User: The target is ribitol 2-dehydrogenase from Enterobacterales: MWERVLKLNTSAAFRSVRAVLPHLIAQKSGDIIFTSSIAGVVPVVWEPIYTASKFAVQAFVHSTRRQVAQHGVRVGAVLPGPVVTSLLDDWPKEKMEEALANGSLMQPIEVAESVLFMVTRSPNVTVRDLVILPNSVDL

The starting design is a 71-residue minibinder: SDEDADLPEFLRQVIELAARGGGANPERRPRRVRALRLDSDGEGEIVIALRAPASPEADAQLDAVVRAARQ

How does it sit?

Expert: The binder's second strand pairs with the target's backbone at Asp31, Ile33 and Thr35. Its first helix lies against target residues Pro108 to Leu116, and its second against Ala19, Val20 and His23. Every structure and outcome here is a computed prediction, not a measurement.

User: The first step is p.Glu9Leu/p.Gly22Pro/p.Val47Ala. Glu9 rests on target Pro108, Gly22 grazes Leu116, and Val47 pairs with Ile33 and contacts Val115. True or false: this outperforms its parent, the best design so far?

Expert: False, it is predicted to underperform. Ala47 keeps the backbone pairing but loses target Val115, while Leu9 and Pro22 contribute little contact. Thinner packing may explain it.

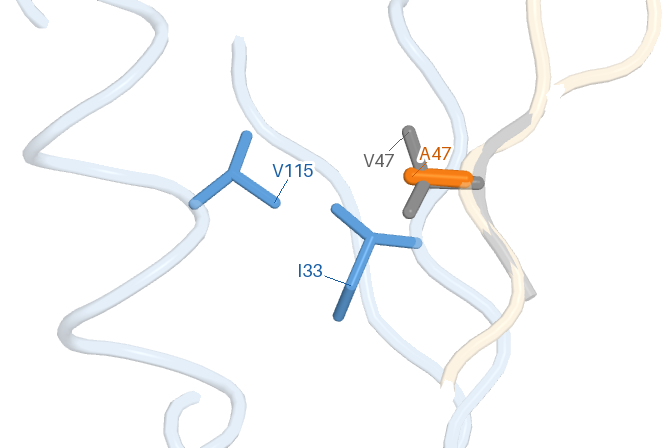
The binder's p.Val47Ala near target Ile33 and Val115, with the old side chain gray, the new orange and target residues blue. These views use one predicted model apiece and draw its polar contacts as dashes; the text counts only contacts that most of the models share.

User: Say we make p.Ile46Leu/p.Ala49Ser/p.Ala69Leu. Ile46 lies against target Ile32 and Phe34, Ala49 pairs with Asp31 and touches Val119, and Ala69 has no lasting contact. Gain, loss or no real change?

Expert: A predicted loss. Leu46 keeps its partners, Ser49 adds a hydrogen bond to target Asp31, and Leu69 reaches Ser16 and Ala19. These contacts don't explain the decline.

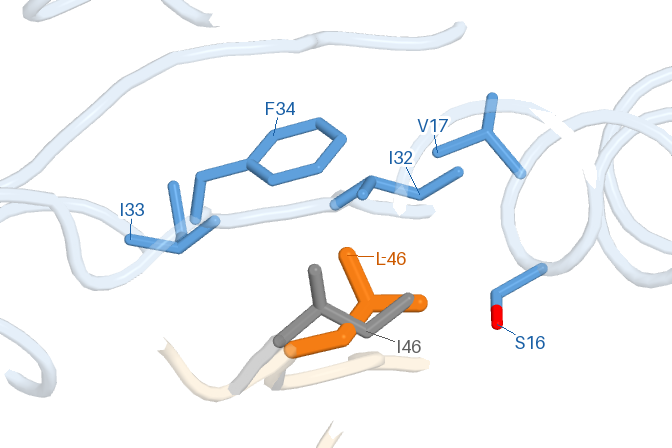
p.Ile46Leu beside target Ile32, Ile33 and Phe34.

User: Is p.Gln13Met/p.Ala49Tyr/p.Ala58His better, worse or the same? Gln13 touches target Ile109 and hydrogen-bonds to its backbone, Ala49 sits by Asp31 and Val119, and Ala58 skims His23 and Gln27.

Expert: Far worse in the prediction, with no reliable placement on the target. Tyrosine may crowd the strand pairing, though any of the changes could be responsible.

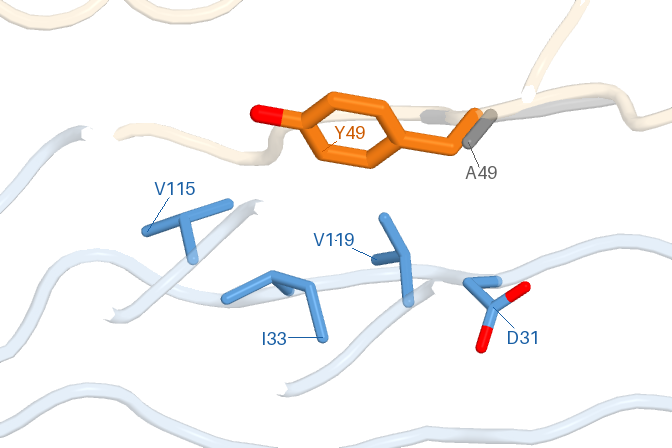
p.Ala49Tyr with target Asp31 and Val119.

User: Can p.Arg28His/p.Leu36Phe/p.Leu38Pro be regarded as beneficial? Arg28 lies along target Thr120, Arg121 and Ser122, Leu36 brushes Ser16, and Leu38 covers Ala12 and Ala13.

Expert: Yes, the predicted benefit is large, and this becomes the parent. His28 adds target Pro123 and a hydrogen bond to Ser122, Phe36 settles on Ser16, and Pro38 retains both alanines. Removing a positive charge beside target Arg121 plausibly helps, but the credit belongs to the trio.

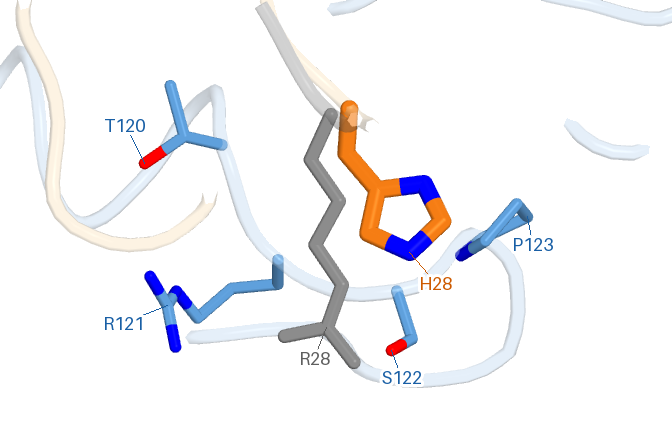
p.Arg28His against target Thr120 to Pro123.

User: Is it correct that p.Phe10Leu/p.Gly22Ser/p.Phe36Asn outperforms the new parent? Phe10 nestles among target Thr35, Pro108, Val111 and Ala112, Gly22 grazes Leu116 and Thr120, and Phe36 meets Ser16.

Expert: Incorrect; it is predicted to do far worse, and no dependable complex emerges. Losing two aromatic rings may remove too much packing.

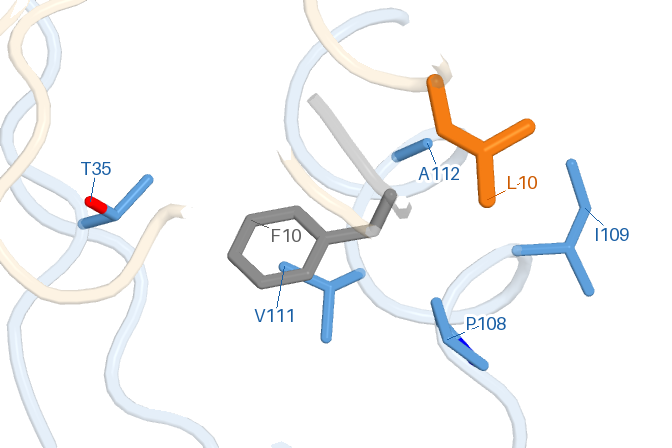
p.Phe10Leu among target Thr35, Pro108, Val111 and Ala112.

User: Now p.His28Arg/p.Pro38Leu/p.Gly44Leu. His28 bonds to target Ser122, Pro38 covers Ala12 and Ala13, and Gly44 skims Thr35 and Lys54. True or false: this beats the parent?

Expert: False, predicted binding falls. Leu38 shifts to target Ala12 and Ser16, and Leu44 reaches Ala12, Ala13 and Phe34. Arg28 forfeits the hydrogen bond and again faces target Arg121, which may outweigh the added packing.

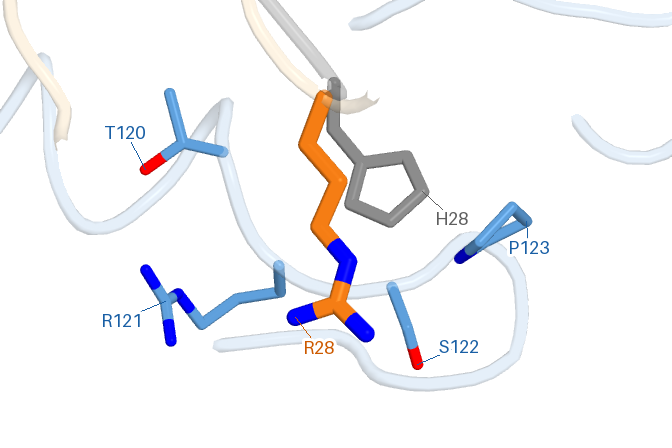
p.His28Arg near target Arg121 and Ser122.

User: Suppose we make p.Phe10Leu/p.Gly44Asp/p.Arg51Leu. Phe10 and Gly44 sit as before, and Arg51 forms a salt bridge with target Asp31, near Arg74. Gain, loss or neither?

Expert: A large predicted loss, with no trustworthy binding position. Both the ring and the salt-bridging charge disappear, so the cause is ambiguous.

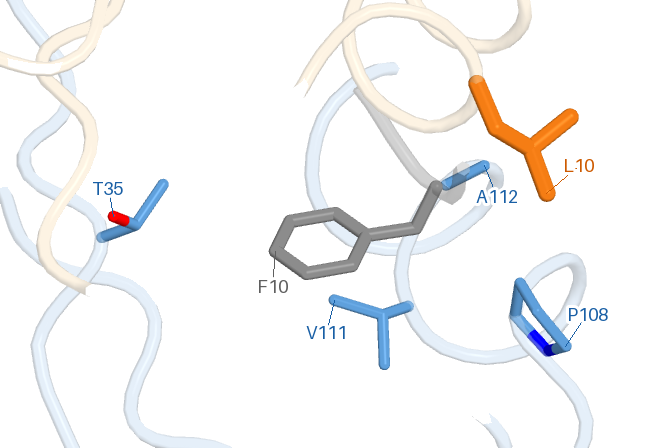
p.Phe10Leu laid onto the parent's pose, with target Pro108 and Val111.

User: Is p.Arg51Asn alone, replacing that partner of target Asp31, better, worse or the same?

Expert: Far worse, as modelled. Asn51 only brushes target Val119. Being short and neutral, it cannot form the salt bridge, which apparently matters more than any repulsion from target Arg74.

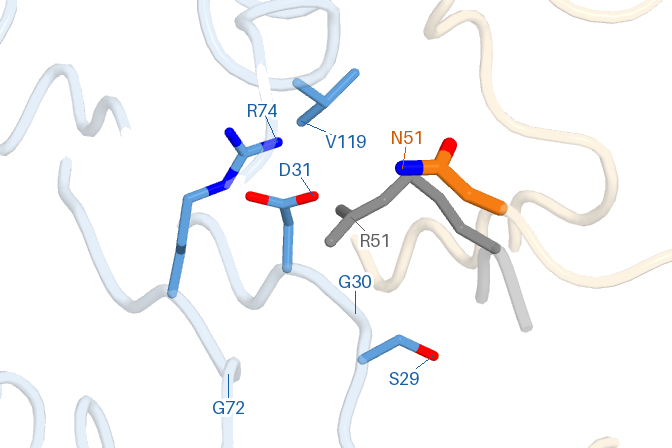
p.Arg51Asn near target Asp31, Arg74 and Val119.

User: Is p.Ile48Met/p.Arg51Gln/p.Val65Ile beneficial? Ile48 touches target Val20, Arg51 bridges to Asp31, and Val65 meets Ser16 and Val20.

Expert: No, it is predicted to be very detrimental. Met48 adds target Leu24 and Ile65 trades Ser16 for His23, but Gln51 holds nothing consistently. The missing charge is again the likely cause.

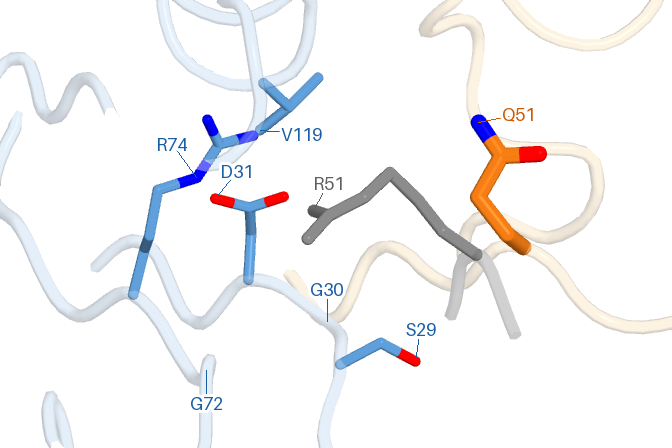
p.Arg51Gln near target Asp31 and Arg74.

User: Is it correct that p.Leu17Met/p.Ala52Val/p.Leu62Phe outperforms the parent? Leu17 rests on target Leu116, Ala52 rests on Gln27, and Leu62 grazes Val20.

Expert: Incorrect; it is expected to underperform. Met17 adds target Glu113, but Val52 leaves Gln27 and merely skims Ser29, while Phe62 finds no stable partner. The two bulkier replacements at 52 and 62 may fit poorly.

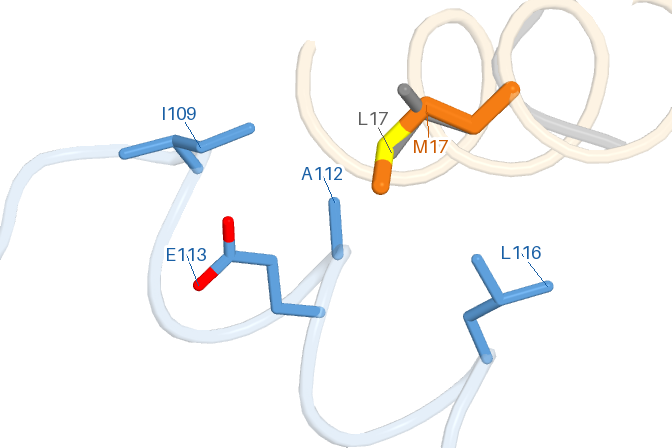
p.Leu17Met beside target Glu113 and Leu116.

User: The binder's Arg31 has no persistent target contact. True or false: p.Arg31His outperforms the parent?

Expert: False, the predictions tie, so the parent stays. His31 also remains clear of the target, which probably explains the indifference.

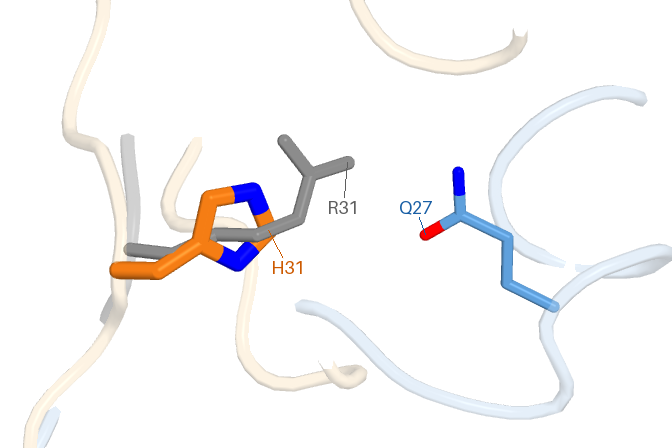
p.Arg31His with target Gln27.

User: Say we introduce p.Ile48Asn/p.Arg51Phe/p.Ala52Met, where the old residues meet target Val20, Asp31 and Gln27 respectively. Gain, loss or no real change?

Expert: A large predicted loss, leaving no credible docked arrangement. A polar group against valine and a nonpolar ring by aspartate both look like mismatches.

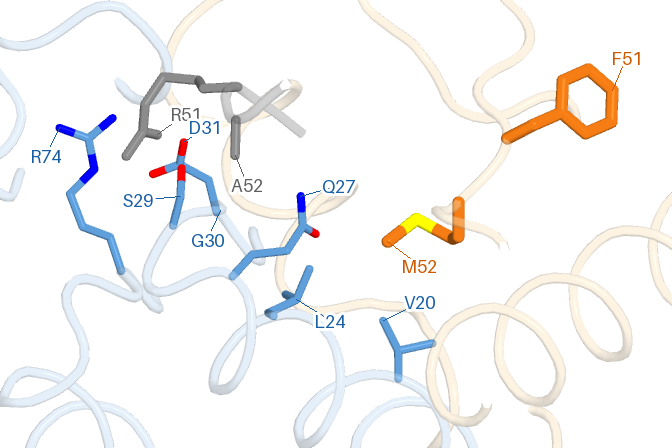
p.Arg51Phe/p.Ala52Met laid onto the parent's pose, near target Gln27 and Asp31.

User: Is p.Gln13Asp/p.Pro38Leu/p.Gly44Pro better, worse or the same? Gln13 bonds to target Ile109, Pro38 covers Ala12 and Ala13, and Gly44 skims Thr35 and Lys54.

Expert: Far worse, by prediction. Asp13 touches target Ile109 and Ala112 without the hydrogen bond, Leu38 keeps only Ala13, and Pro44 meets Asn9. Charge on a nonpolar patch and a stiffened loop could both contribute.

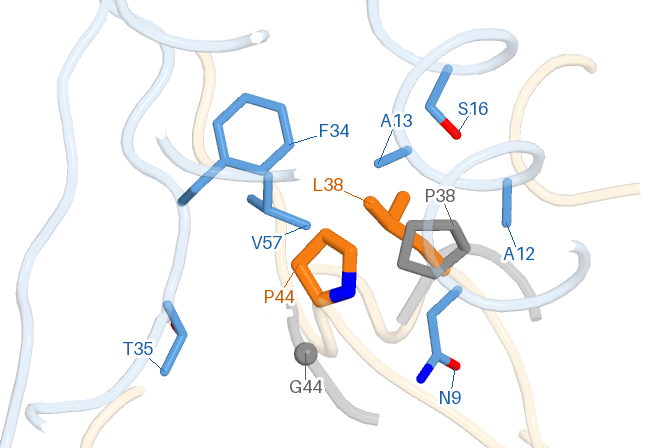
p.Pro38Leu/p.Gly44Pro near target Asn9, Ala12 and Ala13.

User: Can p.Ala49Asp be considered beneficial? Ala49 pairs with target Asp31's backbone and touches Val119.

Expert: No, the predicted harm is large. The pairing survives, but Asp49 presses against target Asp31, and the binder's Arg51 loses its salt bridge. Repulsion between the acids is the likely reason.

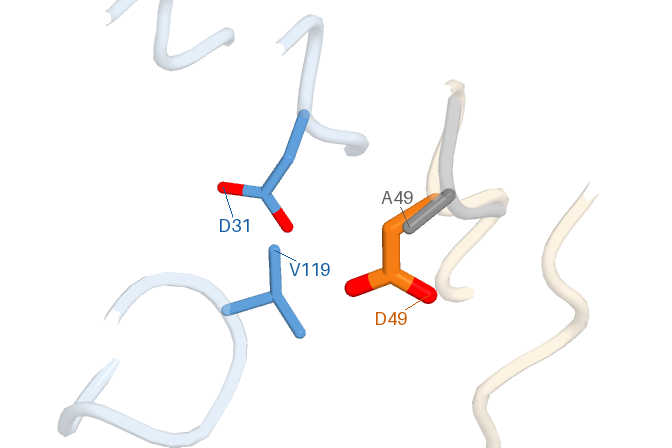
p.Ala49Asp beside target Asp31 and Val119.

User: Leu62 only grazes target Val20. Is it correct that p.Leu62Phe alone outperforms the parent?

Expert: Incorrect; modelled binding weakens. Phe62 just brushes target His23, and the binder's Arg51 loses its bridge to Asp31. The ring may disturb the binder's own packing.

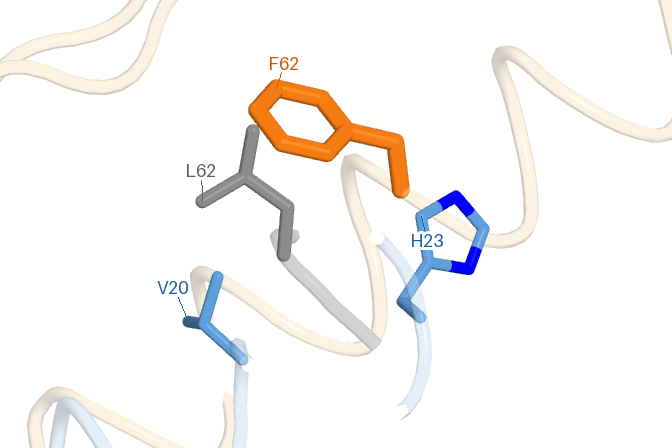
p.Leu62Phe near target Val20 and His23.

User: Gln13 touches target Ile109 and bonds to its backbone. True or false: p.Gln13Leu outperforms the parent?

Expert: True, it is predicted to bind better and becomes the parent. Leu13 contacts target Pro108, Ile109 and Ala112. Covering this nonpolar patch seems worth more than the lost hydrogen bond.

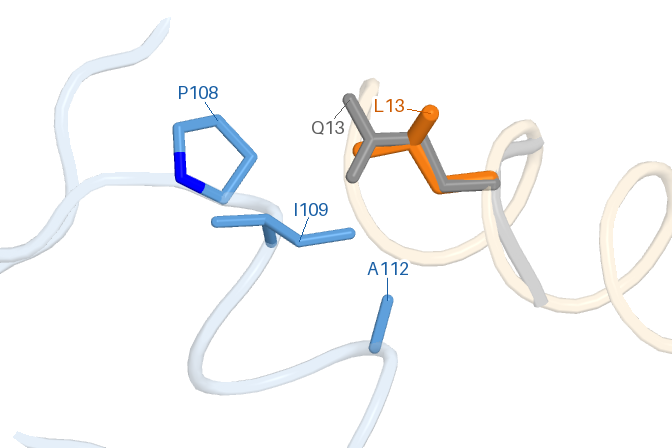
p.Gln13Leu against target Pro108, Ile109 and Ala112.

User: Say we replace that leucine, with its three contacts, through p.Leu13Asp. Gain, loss or neither?

Expert: A predicted loss. Asp13 retains only target Ile109. A short, charged side chain presumably suits this greasy surface poorly.

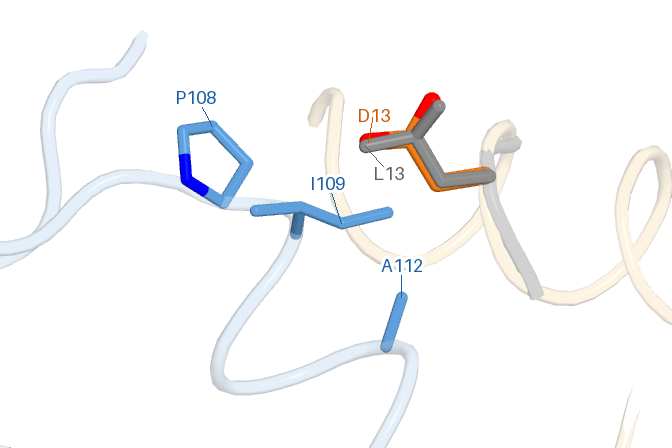
p.Leu13Asp beside target Pro108, Ile109 and Ala112.

User: Ser55 hydrogen-bonds to target Gln27. Is p.Ser55Asn better, worse or the same?

Expert: About the same in the prediction, so it isn't kept. Asn55 also bonds to target Gln27, suggesting either small polar residue serves.

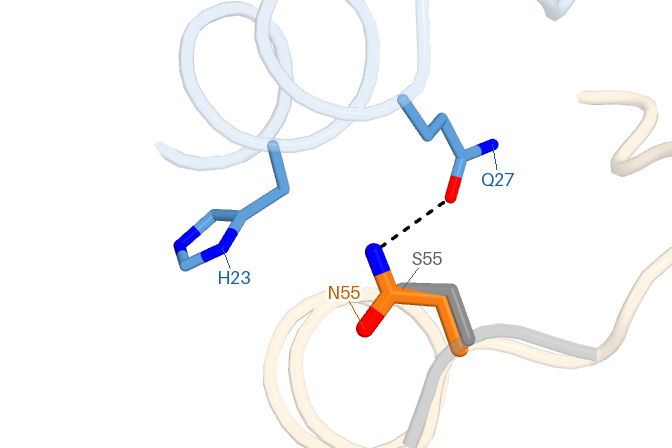
p.Ser55Asn near target His23 and Gln27.

User: Glu45 holds target Thr35 through backbone bonds, a side-chain hydrogen bond and packing. Is p.Glu45Val beneficial?

Expert: No, it is predicted to be highly detrimental. Val45 keeps the backbone bonds but loses the other two contacts. Target Thr35 appears to need a longer, polar partner here.

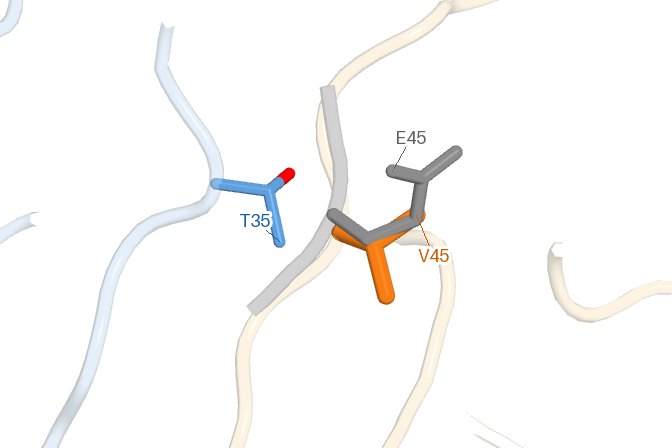
p.Glu45Val with target Thr35.

User: Which design is best overall?

Expert: The one carrying p.Gln13Leu/p.Arg28His/p.Leu36Phe/p.Leu38Pro, with a confidently modelled interface and far better predicted binding than the start: SDEDADLPEFLRLVIELAARGGGANPEHRPRRVRAFRPDSDGEGEIVIALRAPASPEADAQLDAVVRAARQ

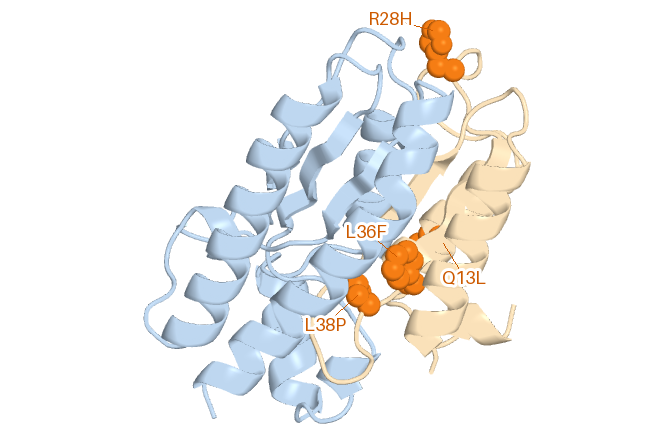
The final complex, with the target pale blue, the binder pale orange and side chains differing from the start as orange spheres.

User: What does this target want from a binder?

Expert: The predictions favor backbone pairing through binder positions 45, 47 and 49, with glutamate at 45 bonding to target Thr35 and a small, uncharged alanine at 49. They favor arginine at 51 near target Asp31, although the final model lacks that salt bridge.

On the first helix, they favor leucine at 13 against target Pro108, Ile109 and Ala112. Phe10 looks worth keeping, though it is never changed alone. His28, Phe36 and Pro38 are favored as a set, meeting the target's Ser122 loop, Ser16 and neighboring alanines. Positions 31 and 55 tolerate the swaps tried.

The predictions argue against aspartate at 13 or 49, neutral replacements at 51, valine at 45 and phenylalanine at 62, and more tentatively against arginine at 28, beside target Arg121.